# Tuning a minibinder against an Aeromicrobium HNH endonuclease

The target, an HNH endonuclease from Aeromicrobium: MSTTSRFSEETRAVILARAGYCCELCGRSSRIWSGWSVHHRRPARMGGDRRPETRGAANGVLLCGSGVDGCHGWIESHPAEARGKGLILRRDEIPAEVVVELKRGAVLLDDRGGFELAA

The starting binder: QENFYYSDFSAFYRALHRLVVENPGGSEEEARRAFDSFLDEAMKAGFFSPDESGFSAEELRKIFGDMFDALIRLRERQ

Co-folded model of the target and the binder:
Amino acid sequence: MSTTSRFSEETRAVILARAGYCCELCGRSSRIWSGWSVHHRRPARMGGDRRPETRGAANGVLLCGSGVDGCHGWIESHPAEARGKGLILRRDEIPAEVVVELKRGAVLLDDRGGFELAA
Amino acid sequence: QENFYYSDFSAFYRALHRLVVENPGGSEEEARRAFDSFLDEAMKAGFFSPDESGFSAEELRKIFGDMFDALIRLRERQ
Repeated sequence: MSTTSRFSEETRAVILARAGYCCELCGRSSRIWSGWSVHHRRPARMGGDRRPETRGAANGVLLCGSGVDGCHGWIESHPAEARGKGLILRRDEIPAEVVVELKRGAVLLDDRGGFELAA
Repeated sequence: QENFYYSDFSAFYRALHRLVVENPGGSEEEARRAFDSFLDEAMKAGFFSPDESGFSAEELRKIFGDMFDALIRLRERQ
């Protein structure tokens, strides 16, 4: 992934803080994980994505596992269901405007580490 | 029933976010004092016990300290 699409260390820290160092989809503590990742809801394509919301906290979700196991692996193997949960976004969607279904509930995320319950 | 730590954490995080990010008039020192007091009271009340979280008390204090630091830096970079 190009540097223009990576979460900064500061933004990653905010995402971890929001997540409580737990997987945001299943709620499991990071203490028991063998791996973890910060998932981009709206993926950066080949060559990256220069739009600023790509690197914003609303586009990131802390998930246990890798691309082959855990909740991150589940998203990779179940893209239609993940899209239905707001975990995979279309190119024209703005992450802060799309509800995501997480362990804590259906929420709108913002780029300053906040969230609001959507229902 | 299932993950009381995560439920308690979500409420605590909202309070912390409100204290640090959403409070434009507070100084960093005032926010830190309020955070220290709030965390101390929460841990005394048993909200984040090692039995429920899987983290030791020392680990929890570090985790919450890192959370405060992350939010303070976000506040500073408006």

All structures and outcomes here are computed, and none has been confirmed by experiment.

## F9T, S10K and G54N

Binder F9, on helix 1, lies against target R18, A19 and G20. Binder S10 grazes target R104, and the G54 backbone hydrogen-bonds to target R31. After F9T, S10K and G54N, the interface is predicted to be far less stable.

No reliable pose emerges. Losing the phenyl ring is a plausible cause, though the three mutations cannot be separated. The starting binder remains the parent sequence.

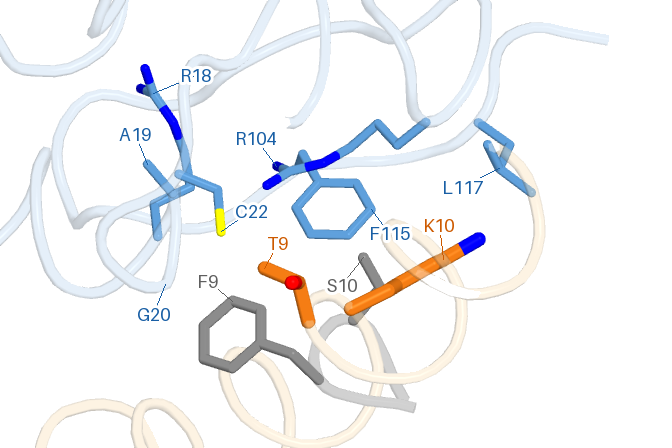
F9T and S10K near target R18, A19, G20 and R104, with old side chains gray, new ones orange and target residues blue. Each close-up shows one of several predicted models, with close polar atoms joined by dashes; the text counts only contacts that most of the models share.

## Y13N and H17Y

Binder Y13 contacts target A17, R18, G113 and F115, and together with binder H17 it hydrogen-bonds to the target backbone from R112 to G114. This variant is predicted to bind far worse and is dropped.

Its placement is uncertain. Backbone hydrogen bonds demand precise reach, which a shorter asparagine and a longer tyrosine may both miss.

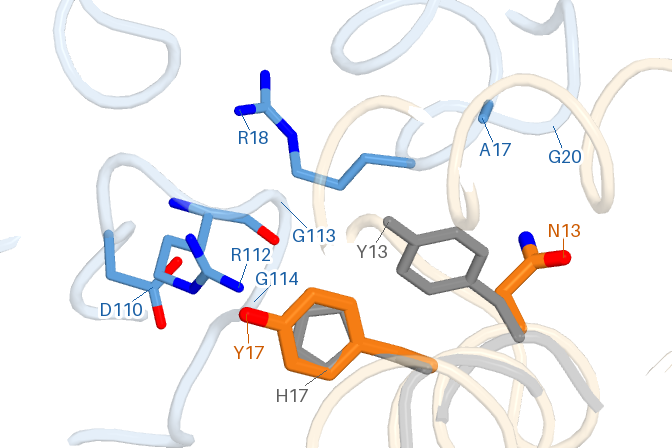
Y13N and H17Y laid onto the parent's pose, beside target A17, R18 and R112 to G114.

## S53Q and A70I

Binder S53, in a loop, brushes target S29, while A70 on helix 3 rests on target A13. With S53Q and A70I, binding is expected to weaken, so neither is kept.

The Q53 backbone bonds to target S29, I70 adds target V14, and binder R14 pairs with target E116. However, binder V21 leaves target R112, so the added bulk may shift how the binder sits.

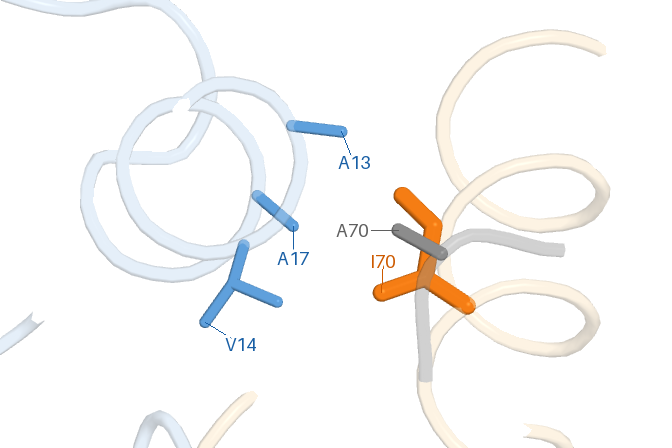
A70I beside target A13, V14 and A17.

## F9L, R14A and L74R

Binder F9 covers target R18 to G20, R14 holds target F115 through packing and a bond to its backbone, and L74 meets target V14 and R112. Predicted binding is sharply down for this variant, and the parent sequence stays.

There is no dependable pose to inspect. An arginine at 74 could repel target R112, and the other two mutations remove packing surface.

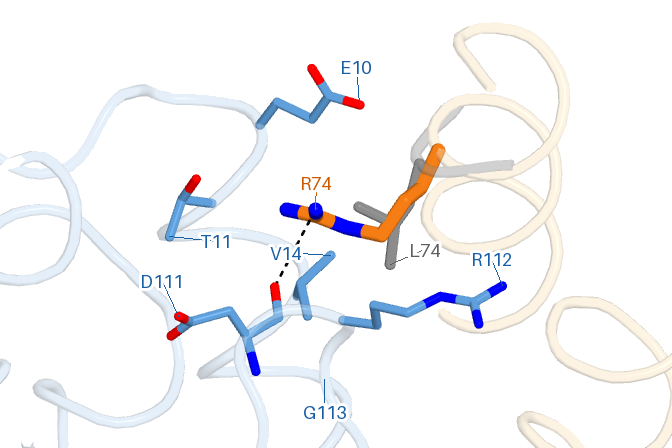
L74R near target E10, V14 and R112.

## E2Q, Y6F and S53A

Binder E2 forms a salt bridge with target K103, Y6 lies against target C22, K103 and R104, and S53 skims target S29. Relative to the parent sequence, the modelled interaction becomes far weaker, and the variant is discarded.

Q2 now touches target R28, F6 has no stable partner, A53 remains marginal, and binder F9 loses target R18. Removing the charge and the tyrosine hydroxyl together may loosen the binder's N-terminal end.

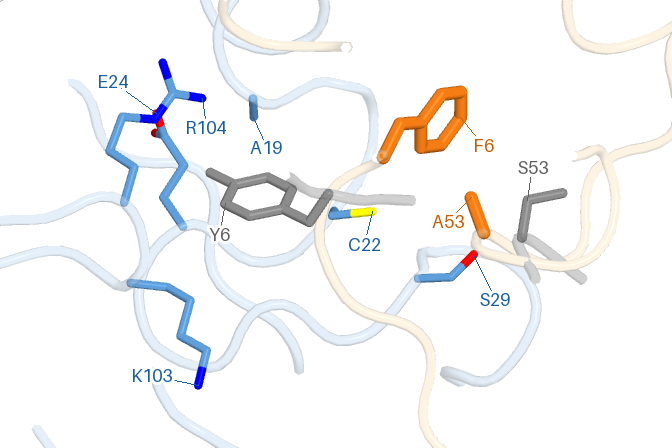
Y6F and S53A with target C22, S29, K103 and R104.

## F9K, E59I and M67F

Binder F9 sits on target R18 to G20, E59 pairs with target R31, and M67 touches target A17. The computed interface is far less stable after these mutations, and none is retained.

The binder finds no convincing placement. Adding a lysine and removing a glutamate probably suits this arginine-rich surface poorly.

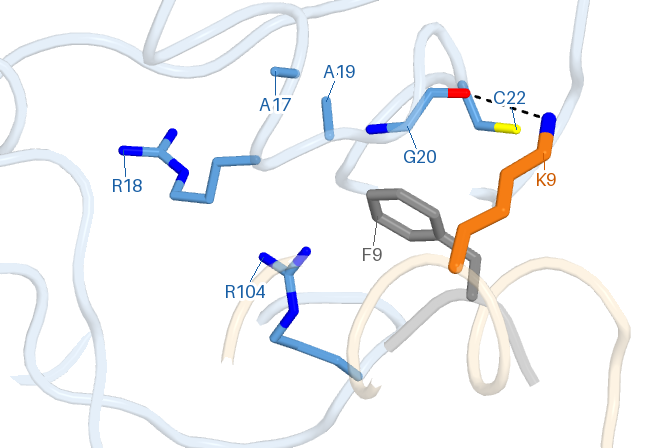
F9K near target R18, A19, G20 and R104.

## R14Q, M67I and A70T

Binder R14 engages target F115, while M67 and A70 face A17 and A13 on a target helix. The variant is predicted to bind better and becomes the parent sequence.

Q14 preserves both the packing and the hydrogen bond with target F115, so those contacts need no positive charge. I67 still meets target A17, and T70 spans target A13, V14 and A17. Compact, branched side chains may fit this helix more closely, though no single mutation can be credited.

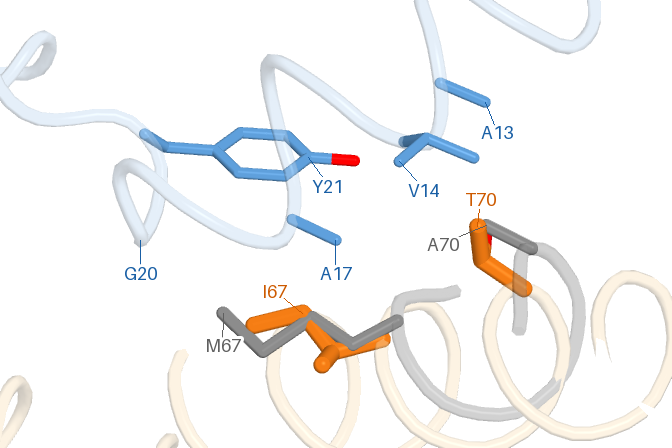
A70T and M67I beside target A13, V14, A17 and Y21.

## Y6F, F55L and L74I

Binder Y6 now contacts target C22, G27 and K103 and hydrogen-bonds to target R104. Binder F55 leans on target R31, and L74 on target V14 and R112. With these three mutations, binding is expected to stay about the same, and the parent sequence stands.

F6 keeps target C22 and R104, L55 disengages, and I74 packs as before. Several hydrogen bonds disappear, perhaps offset by new packing of binder F4 on target K103 and binder I67 on target Y21.

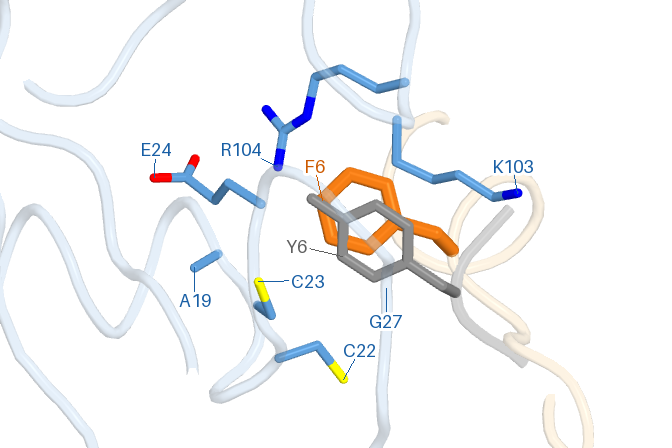
Y6F among target C22, G27, K103 and R104.

## Y6F, F9M and R75H

Binder Y6 bonds to target R104, F9 covers target R18 to G20, and R75 only just reaches target R112. Predicted binding falls steeply, and the variant is set aside.

No trustworthy pose results. Since Y6F is tolerated in the previous variant and R75 is peripheral, suspicion falls on F9M, which trades a flat ring for a flexible chain.

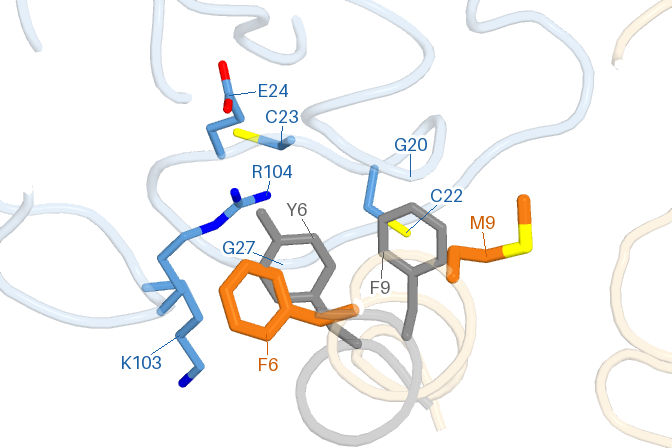
Y6F and F9M near target G20, C22, K103 and R104.

## Y5V and H17Y

Binder Y5 rests on target C22, and H17 bonds to the backbone of target R112 and G114. The modelled interaction is weaker than that of the parent sequence, which is kept.

V5 loses its hold on the target. Y17 packs along the same target loop but bonds only to R112, and binder N3 and Y13 each lose a contact. Either the smaller residue at 5 or the missing G114 bond could explain the decline.

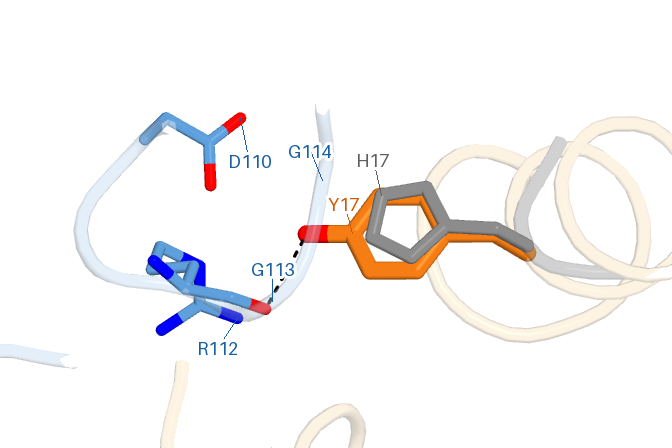
H17Y beside target R112, G113 and G114.

## Y5N, V21Q and T70Y

Binder Y5 touches target C22, V21 touches target R112, and T70 nestles against target A13, V14 and A17. After these mutations the predicted interface is much less stable, and none carries forward.

The pose is unresolved. Tyrosine may be too large for the space at 70, and the two amides may also give up useful nonpolar packing.

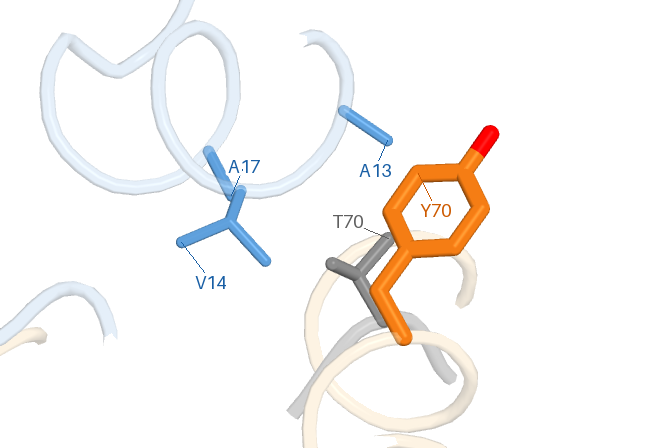
T70Y beside target A13, V14 and A17.

## F4R and L74V

Binder F4 has no persistent target contact. Binder L74 touches target V14 and R112, and its backbone bonds to the latter. This variant is computed to bind better and becomes the parent sequence.

R4 also lacks a steady partner, while V74 keeps both interactions with target R112 and gives up V14. These contacts do not explain the gain.

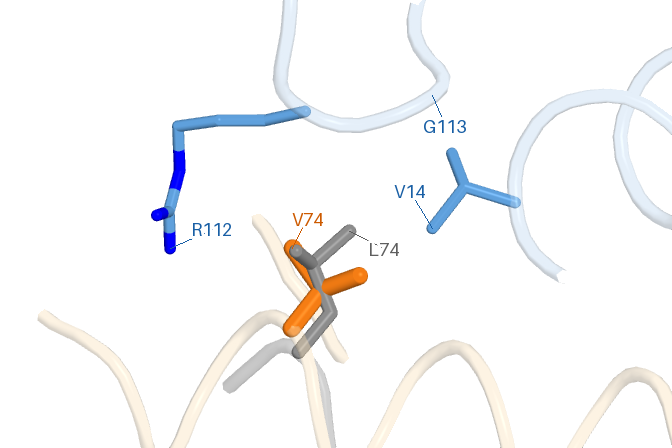
L74V near target V14, R112 and G113.

## V21Y and E59K

Binder V21 lies against target R112, and E59 makes the salt bridge to target R31. With V21Y and E59K, binding is expected to weaken greatly, so both are dropped.

The new tyrosine still meets target R112, but K59 has no stable contact. Binder T70 loses target A17, while V74 picks up target E10. Charge reversal beside target R31 is the likeliest cause, although it is not tested alone.

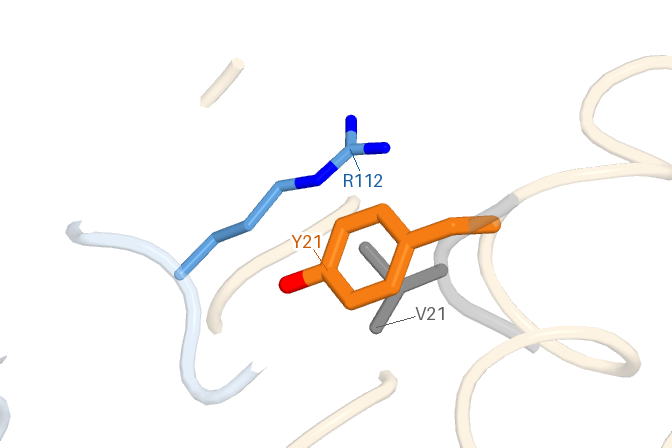
Binder V21Y beside target R112.

## E2Q, Y6F and R77K

In this parent sequence, binder E2 has no steady partner, Y6 bonds to target R104, and R77 pairs with target E10. Predicted binding is essentially flat, and the parent sequence is unchanged.

Q2 grazes target K103, F6 keeps its packing without the hydrogen bond, and K77 preserves the salt bridge. A ring at 6 and a positive charge at 77 seem sufficient here. The earlier loss with E2Q and Y6F may therefore reflect S53A or the different parent, where E2 has a salt bridge to lose.

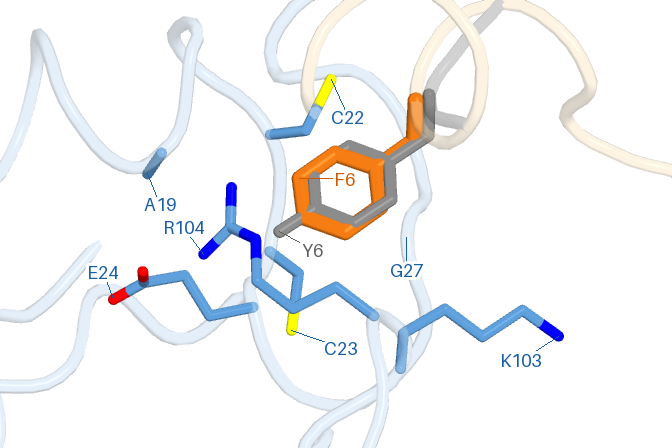
Y6F with target C22, G27, K103 and R104.

## Y6Q, H17E and E59F

Binder Y6 lies by target C22 and R104, H17 grips the target's R112 to G114 loop, and E59 pairs with target R31. The computed interaction is far weaker than the parent's, and the variant is rejected.

No credible pose remains, probably because three separate anchoring points change at once.

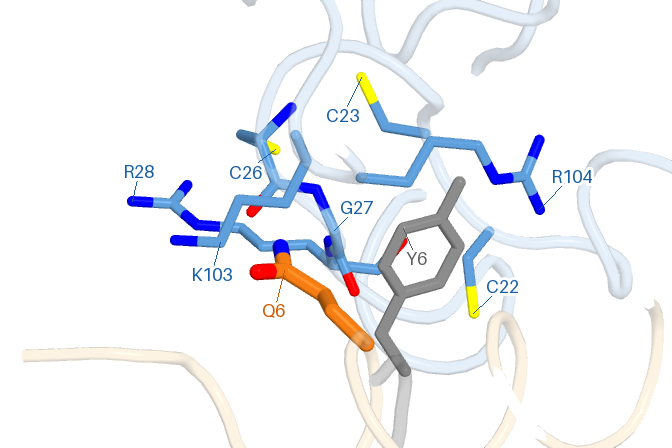
Y6Q laid onto the parent's pose, near target C22, G27, K103 and R104.

## Q14I and S53Y

Binder Q14 hydrogen-bonds to the backbone of target F115, and the S53 backbone bonds to target S29. After Q14I and S53Y the interface is predicted to be less stable, and neither is kept.

I14 still touches target F115, but its side chain cannot hydrogen-bond, and Y53 loses steady contact. A new bond from binder Y5 to the backbone of target G20 apparently does not compensate.

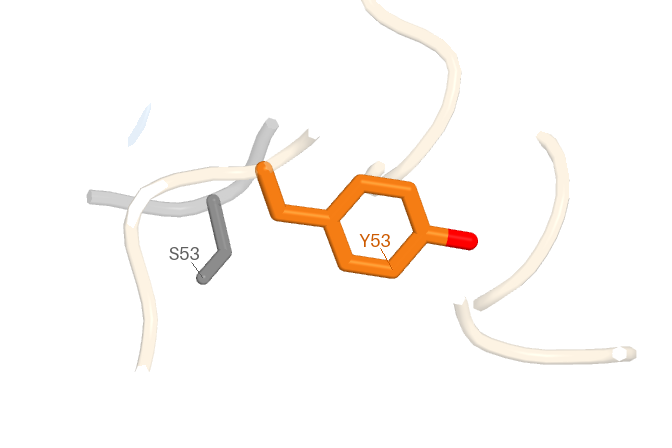
S53Y, with no target residue close enough to be drawn.

## The design with F4R, R14Q, M67I, A70T and L74V

The best design carries these five mutations and is predicted to bind far better than the start, with a confidently modelled interface.

Its sequence: QENRYYSDFSAFYQALHRLVVENPGGSEEEARRAFDSFLDEAMKAGFFSPDESGFSAEELRKIFGDIFDTLIRVRERQ

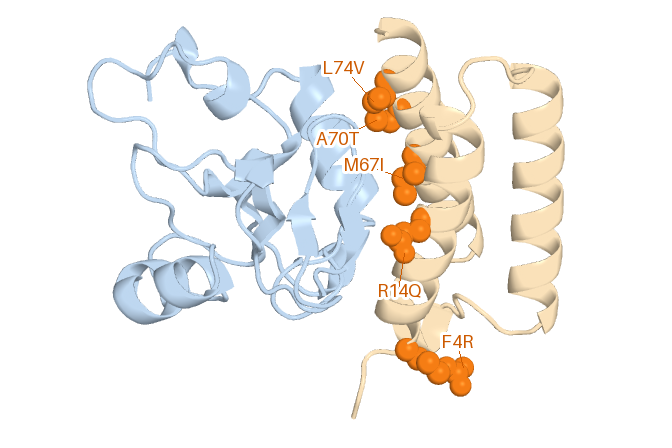
The final complex, with the target pale blue, the binder pale orange and side chains that differ from the start as orange spheres.

## What this target wants

Because the mutations come in groups, preferences at single positions are inferences. On binder helix 1, the predictions favor aromatic rings at 5 and 6 against target C22, with the hydroxyl at 6 sometimes dispensable, and phenylalanine at 9 over target A19 and G20. Binder Y13, H17 and a hydrogen-bonding residue at 14, such as glutamine, engage the target backbone from R112 to F115.

On helix 3, they favor compact side chains: I67 and T70 against the target's A13 to A17 stretch, and V74 against target R112. They also favor an acid at binder 59 for target R31, and arginine or lysine at 77 for target E10. In the binder loop, S53 and G54 offer backbone hydrogen bonds to target S29 and R31.

The changes to avoid are replacing binder F9, H17, S53 or E59 and putting a bulky residue at 70, since every variant that does so is predicted to bind worse.